Antibody Fv design against a Lentilactobacillus DUF1659 domain-containing protein

Target sequence: MSNRAWMKSNVTYTFVGEGHEKGVKHSFAHIAQNVSADQIVDFAGVLKELTGDRVIDATIATTDHVGVE

Starting Fv, heavy and light chains: VH: QVQLQQSAAELARPGASVKMSCKASGYSFSFYLVHWIKQRPGQGLEWIGYIYPNIGHTEYNQKFRDKTTLTADKSSSTAYMQLSSLTSEDSAVYYCARFNHKLRELDYWGQGTLVTVSA VL: QAVVTQESALTTSPGETVTLTCRSSTGAIGNRYFVNWVQEKPDHLFTGLIGGNSNRAPGVPARFSGSLIGDKAALTITGAQTEDEAIYFCALLSSGHWVFGGGTKLTVL

Here is the predicted structure of the unmutated complex.
Amino acid sequence: MSNRAWMKSNVTYTFVGEGHEKGVKHSFAHIAQNVSADQIVDFAGVLKELTGDRVIDATIATTDHVGVE
Amino acid sequence: QVQLQQSAAELARPGASVKMSCKASGYSFSFYLVHWIKQRPGQGLEWIGYIYPNIGHTEYNQKFRDKTTLTADKSSSTAYMQLSSLTSEDSAVYYCARFNHKLRELDYWGQGTLVTVSA
Amino acid sequence: QAVVTQESALTTSPGETVTLTCRSSTGAIGNRYFVNWVQEKPDHLFTGLIGGNSNRAPGVPARFSGSLIGDKAALTITGAQTEDEAIYFCALLSSGHWVFGGGTKLTVL
């Protein structure tokens, strides 16, 4: 049994478009455990159509809980 | 054929919570946003938020952020919305709708779930 | 937050062309928004008609068309039919968020 357990994941996308040509970042919380790079890229395609922006970058941050007892 | 089947009407007391469902069929559920919309008589339609089931991402209208929790179960192709701390202002019909990103359109809507909050 | 304004009611006759309009308090719609038009028929039956300003969904009759006209969005029904009697909402999409108009009740007599 592992003393390390997934707690949360966030993904941050960089959007480029009219009014933010140098980019603006938006972080999305509540991302499922073990999200793959392919899933993150797939969602960028949806975000492109949802916003009308280009999505030029994505980063993921994962937080695990470590049991000390 | 695409269908969104919503759960039955809810009768609840103030302060309680309700959780309603939106079962999708006829398409690849995981790859489409599911939006939620509130309709009250005389007040039109208000957007609540969306979920992307493939990765679990949610986005909320700030008005509803402390009121609502959106979840999805990919294995049952079902989206859920939970309303907490109910008041009379929450009495409404709630819809789920699919966002078709190829058309930039809320193309298919569920039939609505009526929530009635009464003392 | 934008205020989205539509005609409260319009009356037309079978075979006539009718245009419903949608405007935003924030200015020209085409500069900031993608427009949807949604039809509500009795018993809360909602159907998407137009997305992305002018994209007709599969199965939507060709008599429905969406466009941008000046600062407004428009839904035009060319050759209205009695089954088109319904409430029509415009919805403005901006940055993943939606704002709905109050709806136009269309009567076909």
């Amino acid at each position: 049994m592992s003393n390390r357990a997934w707690m949360k994941s966030n993904v941050t996308y960089t959007f480029v478009g009219e009014g933010h040509e140098k980019g603006v970042k938006h972080s999305f919380a509540h991302i499922a455990q073990n999200v793959s790079a392919d899933q993150i890229v797939d969602f960028a395609g949806v975000l492109k159509e949802l916003t009308g922006d280009r999505v030029i970058d994505a980063t993921i941050a994962t937080t695990d809980h470590v049991g000390v007892e | 054929q695409v269908q969104l089947q919503q759960s039955a009407a809810e009768l609840a007391r103030p302060g309680a919570s309700v959780k309603m469902s939106c079962k999708a069929s006829g398409y690849s559920f995981s790859f489409y946003l599911v939006h939620w919309i509130k309709q009250r008589p005389g007040q039109g339609l208000e957007w609540i938020g969306y979920i992307y089931p493939n990765i679990g991402h949610t986005e909320y209208n700030q008005k509803f952020r402390d009121k609502t929790t959106l979840t999805a179960d990919k294995s049952s192709s079902t989206a859920y919305m939970q309303l907490s701390s109910l008041t009379s202002e929450d009495s409404a019909v709630y819809y789920c709708a699919r966002f078709n990103h190829k058309l930039r359109e809320l193309d298919y809507w569920g039939q609505g779930t009526l929530v009635t909050v009464s003392a | 937050q934008a205020v989205v304004t539509q005609e409260s009611a319009l009356t037309t006759s079978p075979g006539e062309t009718v245009t419903l309009t949608c405007r935003s308090s924030t200015g020209a719609i085409g500069n900031r928004y993608f427009v949807n038009w949604v039809q509500e028929k009795p018993d809360h039956l909602f159907t998407g008609l137009i997305g992305g300003n002018s994209n007709r969904a599969p199965g939507v009759p060709a008599r429905f068309s969406g466009s941008l006209i000046g600062d407004k969005a428009a839904l035009t029904i060319t050759g209205a039919q009695t089954e088109d009697e319904a409430i029509y909402f415009c919805a403005l999409l901006s940055s993943g968020h939606w704002v709905f108009g109050g709806g136009t009740k269309l009567t076909v007599l």

The starting site centred on a helical stretch of the target from Gln39 to Thr51, with nearby Phe28, Ile31, Ala32, Val35 and Gly52. Heavy-chain CDR-H2 covered the Gln39 end, while CDR-H3 and the light chain met the other. Numbering is sequential along each chain. All structures and outcomes came from computational prediction, not measurement. The template means the best design at the time of each trial.

Trial 1. Once heavy-chain R104T + light-chain F34A was introduced, the Fv became a far weaker predicted binder. Heavy-chain Arg104 had formed a salt bridge with target Glu49 and hydrogen-bonded to its backbone, while light-chain Phe34 had rested on target Gly52. The variant could not be placed reliably, perhaps because both replacements were too short to hold this end of the helix.

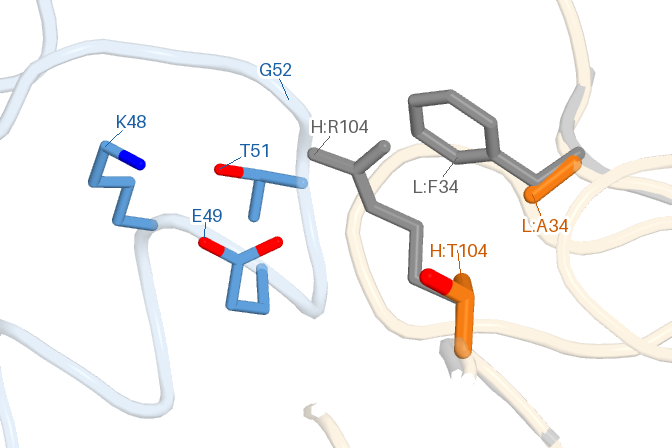
Heavy-chain R104T + light-chain F34A overlaid on the template pose near target Glu49 and Gly52, with old side chains gray, new ones orange and target residues blue. The close-ups each come from a single predicted structure, whose polar contacts are dashed; some don't hold up in repeat predictions, and the text doesn't count them.

Trial 2. Heavy-chain I55R + light-chain L93Y was predicted to be far worse than the template. Heavy-chain Ile55 had nestled among target Ile31, Val35 and Phe43, and light-chain Leu93 had touched target Leu50. No dependable binding mode emerged. A charge probably suited that hydrophobic cluster poorly, though the tyrosine may have contributed.

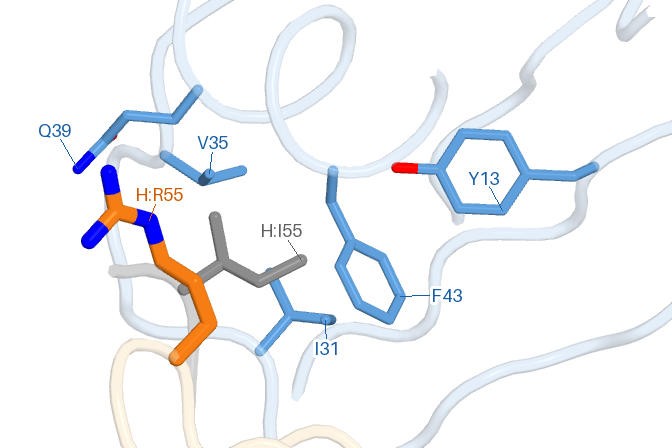
Heavy-chain I55R near target Ile31, Val35 and Phe43.

Trial 3. The computed affinity of heavy-chain N54Y + R104Y came out far behind. Heavy-chain Asn54 had hydrogen-bonded to target Gln39, so both mutations replaced polar contacts with bulky rings, and tyrosine could not supply a charge for target Glu49. The variant's placement was too uncertain to interpret.

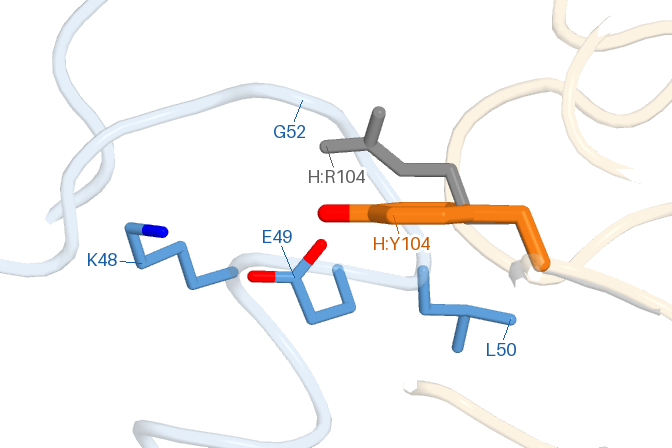
Heavy-chain R104Y overlaid on the template pose near target Glu49 and Leu50.

Trial 4. With heavy-chain T58A + light-chain V35A + S95R, the Fv became a tighter predicted binder. Light-chain Ser95 had only grazed target Thr51, whereas the longer arginine hydrogen-bonded to target His20. Neither alanine site contacted the target steadily, before or after, and heavy-chain Tyr52 lost its hydrogen bond to target Asp42. The arginine was the likeliest cause, but was not tested alone. This variant became the template.

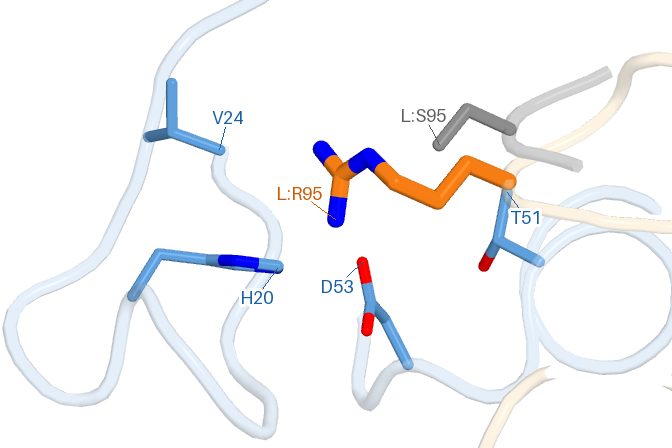
Light-chain S95R near target His20 and Thr51.

Trial 5. Heavy-chain R104F + light-chain R32Y was modelled as far worse than the template. Phenylalanine could offer target Glu49 neither charge nor a side-chain hydrogen bond, and light-chain Arg32 had lain against target Glu18. Removing positive charges beside these acids may explain why no credible complex was found.

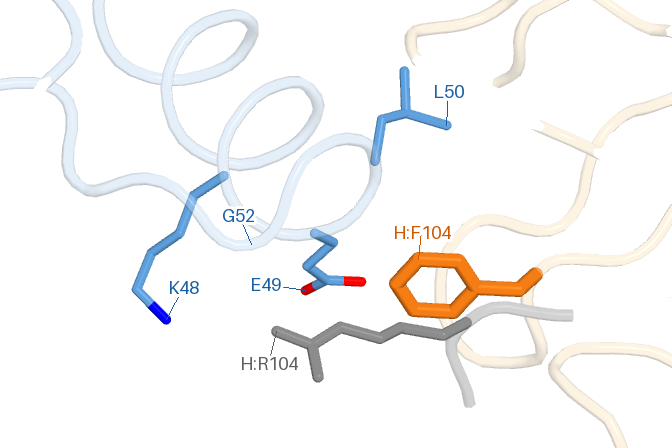
Heavy-chain R104F near target Glu49 and Leu50.

Trial 6. The predicted affinity of heavy-chain Y50W + N54Y fell behind the template's. Heavy-chain Trp50 kept the tyrosine's contact with target Leu50 and added target Phe43. However, heavy-chain Tyr54 merely leaned on target Gln39 without the earlier hydrogen bonds, and heavy-chain Ile55 and His57 lost some packing. The extra bulk seemed to disturb CDR-H2.

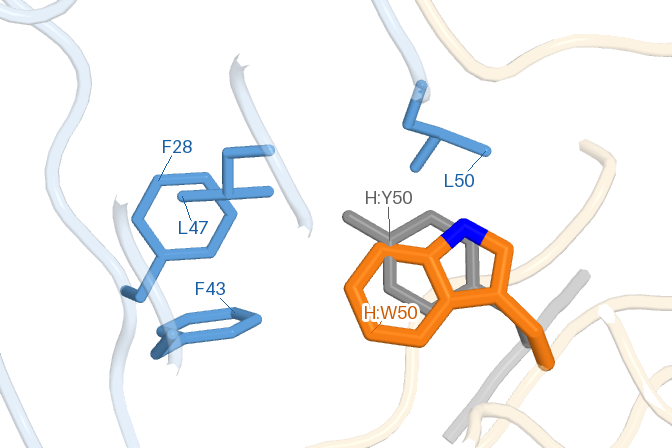
Heavy-chain Y50W near target Phe43 and Leu50.

Trial 7. Introducing heavy-chain Y50L + F99L made the Fv a much weaker predicted binder. Both rings had packed against target Leu50, and only the leucine at heavy-chain 99 still did. Despite new contacts nearby, the salt bridge to target Glu49 disappeared, as did the packing of light-chain Phe34 and Leu93. Hydrophobicity alone apparently could not replace the rings' shape.

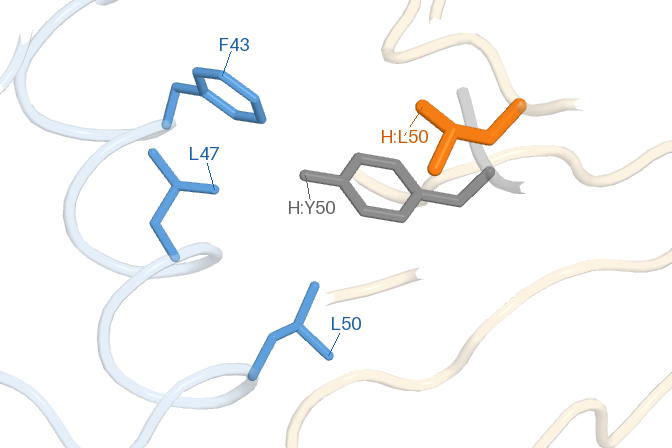
Heavy-chain Y50L near target Phe43, Leu47 and Leu50.

Trial 8. Light-chain F34L + L93Y was computed to be far worse than the template. Light-chain Leu34 lost the contact with target Gly52, while light-chain Tyr93 kept target Leu50 and hydrogen-bonded to its backbone. Contacts with target Asp42 also appeared, but heavy-chain Leu33, Tyr50 and Arg104 lost packing along the helix. The added hydrogen bonds apparently did not compensate.

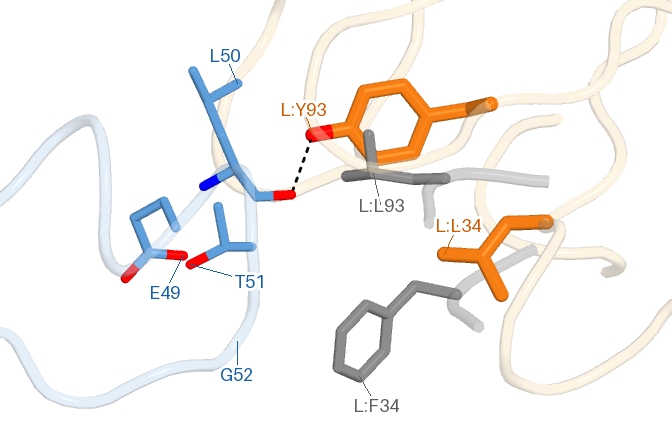
Light-chain L93Y + F34L near target Leu50 and Gly52.

Trial 9. In predicted affinity, heavy-chain Y50A + light-chain F34I + L93S trailed the template. The smaller side chains largely gave up target Leu50 and Gly52, and the Fv shifted. It found new packing on target Phe28, Phe43 and Leu47, which may have softened the loss, but heavy-chain Asn54 no longer hydrogen-bonded to target Gln39.

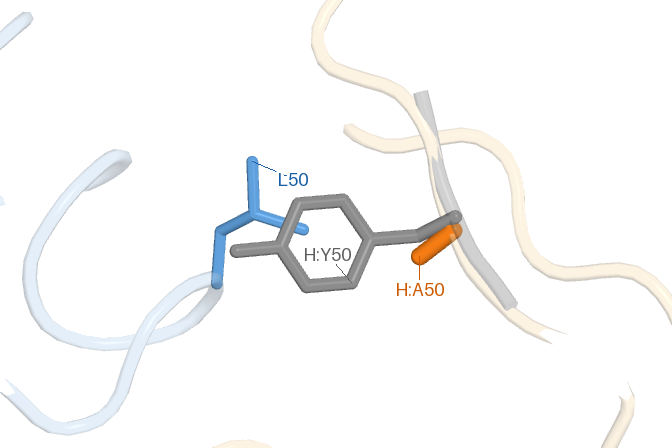
Heavy-chain Y50A near target Leu50, with the old binder overlaid on the new pose.

Trial 10. Once heavy-chain R104N + light-chain F34L was introduced, predicted binding became far weaker. Heavy-chain Asn104 hydrogen-bonded to target Glu49 but lacked the arginine's salt bridge and packing. Light-chain Leu34 left target Gly52 and only brushed that glutamate. A neutral hydrogen bond seemed insufficient, at least with the neighbouring ring also gone.

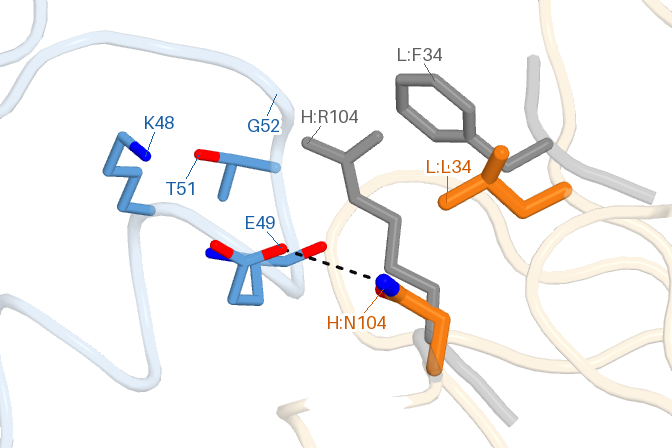
Heavy-chain R104N + light-chain F34L near target Glu49 and Gly52.

Trial 11. Heavy-chain L33R + Y52G was predicted to be much worse than the template. Heavy-chain Leu33 had covered target Val46 and Leu50, and heavy-chain Tyr52 had covered target Phe43 and Val46. No trustworthy pose resulted, plausibly because this nonpolar face now met a charge and a gap.

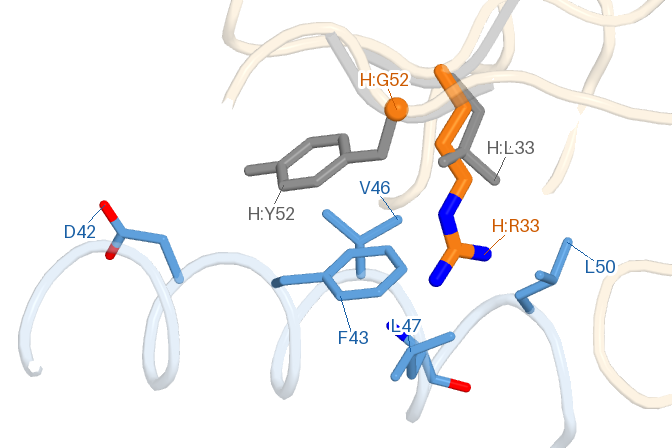
Heavy-chain L33R + Y52G overlaid on the template pose near target Phe43, Val46 and Leu50.

Trial 12. The modelled affinity of heavy-chain Y52R + H101Y + light-chain F34Y came out far behind. The original residues had touched target Phe43, Val46, Glu49 and Gly52, and the variant had no reliable placement. Arginine against the hydrophobic helix face was one suspect, but the three effects could not be separated.

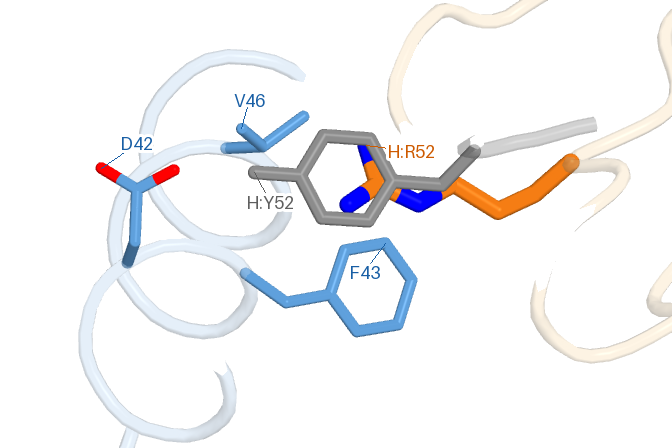
Heavy-chain Y52R near target Asp42, Phe43 and Val46.

Trial 13. With heavy-chain N54S + H101P, the Fv became a tighter predicted binder. Heavy-chain Ser54 preserved the hydrogen bonds to target Gln39 with less packing. Heavy-chain Pro101 kept target Glu49 but gave up the histidine's contact with target Val46. The contacts did not explain the gain, although proline may have stiffened CDR-H3. Both mutations entered the template.

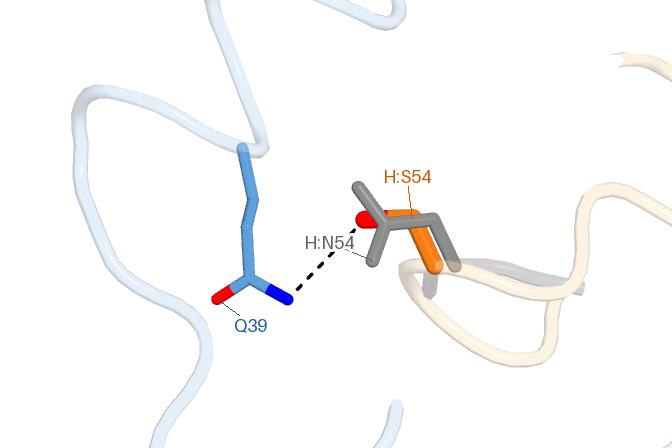
Heavy-chain N54S beside target Gln39.

Trial 14. Heavy-chain F31R + Y50L + I55H was computed to be far worse than the template. Heavy-chain Arg31 turned a marginal contact into a salt bridge with target Asp42, but the leucine scarcely reached target Leu50. Heavy-chain His55 kept target Ile31 and Phe43 while losing target Val35, Gln39 and the backbone hydrogen bond to Ala32. Heavy-chain Ser54 also released target Gln39. These losses probably outweighed the new contacts.

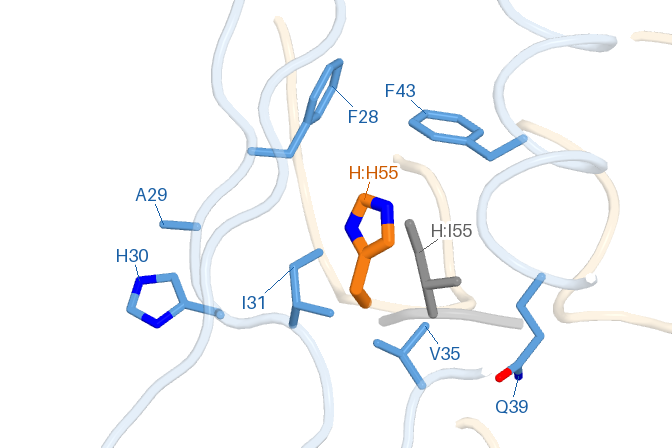
Heavy-chain I55H near target Ile31, Val35, Gln39 and Phe43.

Trial 15. The predicted affinity of heavy-chain I55V + H57S came out far ahead. Heavy-chain Val55 retained the isoleucine's contacts and added target Ile40. Heavy-chain Ser57 still packed on target Phe28 and Phe43, though it lost a hydrogen bond to the target Ala29 backbone. Heavy-chain Tyr50 now reached target Phe28, and heavy-chain Glu59 hydrogen-bonded to target His26. Together, the smaller side chains may have let CDR-H2 seat more closely. This became the template.

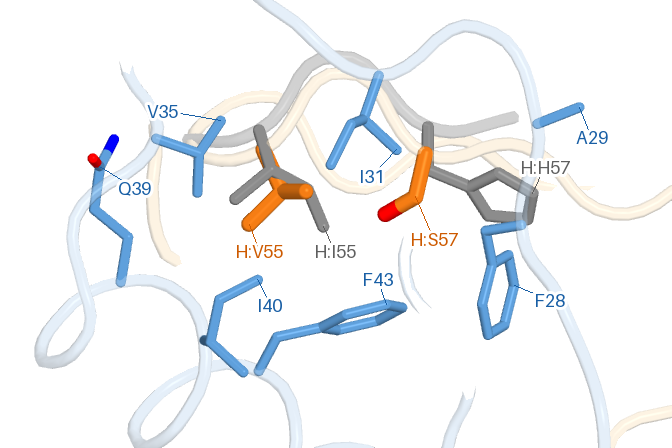
Heavy-chain I55V + H57S near target Phe28, Ile31, Ile40 and Phe43.

Trial 16. Once heavy-chain F31Y + S57D was introduced, predicted binding was about unchanged. Heavy-chain Tyr31 skimmed target Asp42 and Val46, as phenylalanine had. Heavy-chain Asp57 traded target Phe43 for His30 and Ile31 and hydrogen-bonded to the target backbone at Ala29 and His30, while heavy-chain Val55 lost target Gln39. Gains and losses seemingly balanced, and the template was kept.

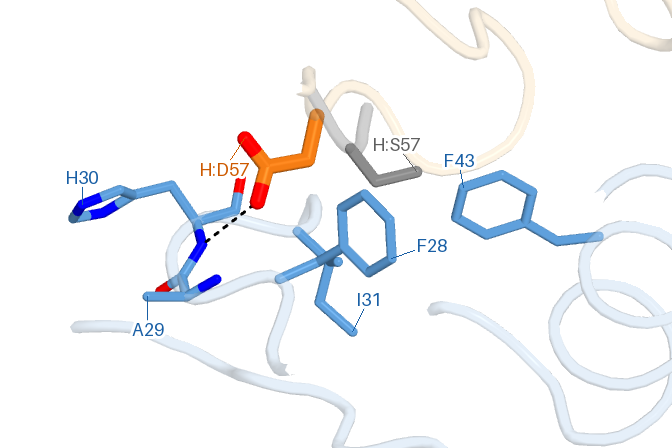
Heavy-chain S57D near target Phe28, Ala29, His30 and Ile31.

The best design came from trial 15 and was predicted to bind far better than the start, with a confidently modelled interface. It carried heavy-chain N54S + I55V + H57S + T58A + H101P and light-chain V35A + S95R.

Final sequence: VH: QVQLQQSAAELARPGASVKMSCKASGYSFSFYLVHWIKQRPGQGLEWIGYIYPSVGSAEYNQKFRDKTTLTADKSSSTAYMQLSSLTSEDSAVYYCARFNPKLRELDYWGQGTLVTVSA VL: QAVVTQESALTTSPGETVTLTCRSSTGAIGNRYFANWVQEKPDHLFTGLIGGNSNRAPGVPARFSGSLIGDKAALTITGAQTEDEAIYFCALLSRGHWVFGGGTKLTVL

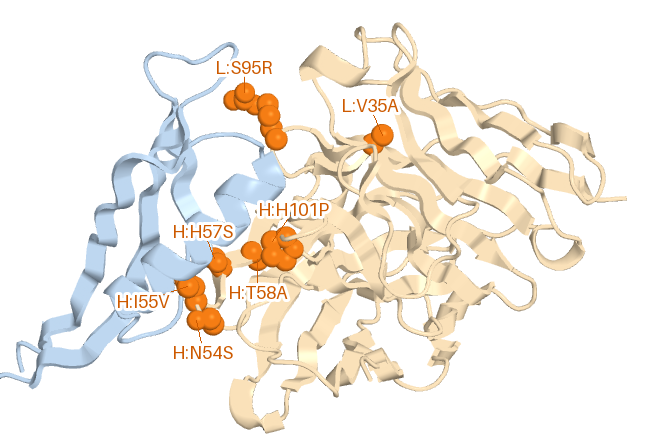
The final complex, with the target pale blue, the binder pale orange and side chains that differ from the start as orange spheres.

The predictions favored hydrophobic and aromatic cover for target Phe43, Val46 and Leu50, supplied by heavy-chain Leu33, Tyr50, Tyr52 and Phe99 and light-chain Leu93. At one end of the helix, they favored heavy-chain Arg104 on target Glu49 and light-chain Phe34 on target Gly52, with light-chain Arg95 reaching target His20. At the other, they favored compact heavy-chain residues: Ser54 bonding to target Gln39, nonpolar Val55 in the cluster around target Ile31, and serine or aspartate at 57 beside target Phe28.

They disfavored removing Arg104, replacing Tyr50 or Phe34, placing tyrosine at heavy-chain 54, and putting arginine on the hydrophobic patches. Extra polar contacts with target Asp42 did not rescue variants that lost packing. Every trial combined mutations, so these preferences for individual positions remained inferences.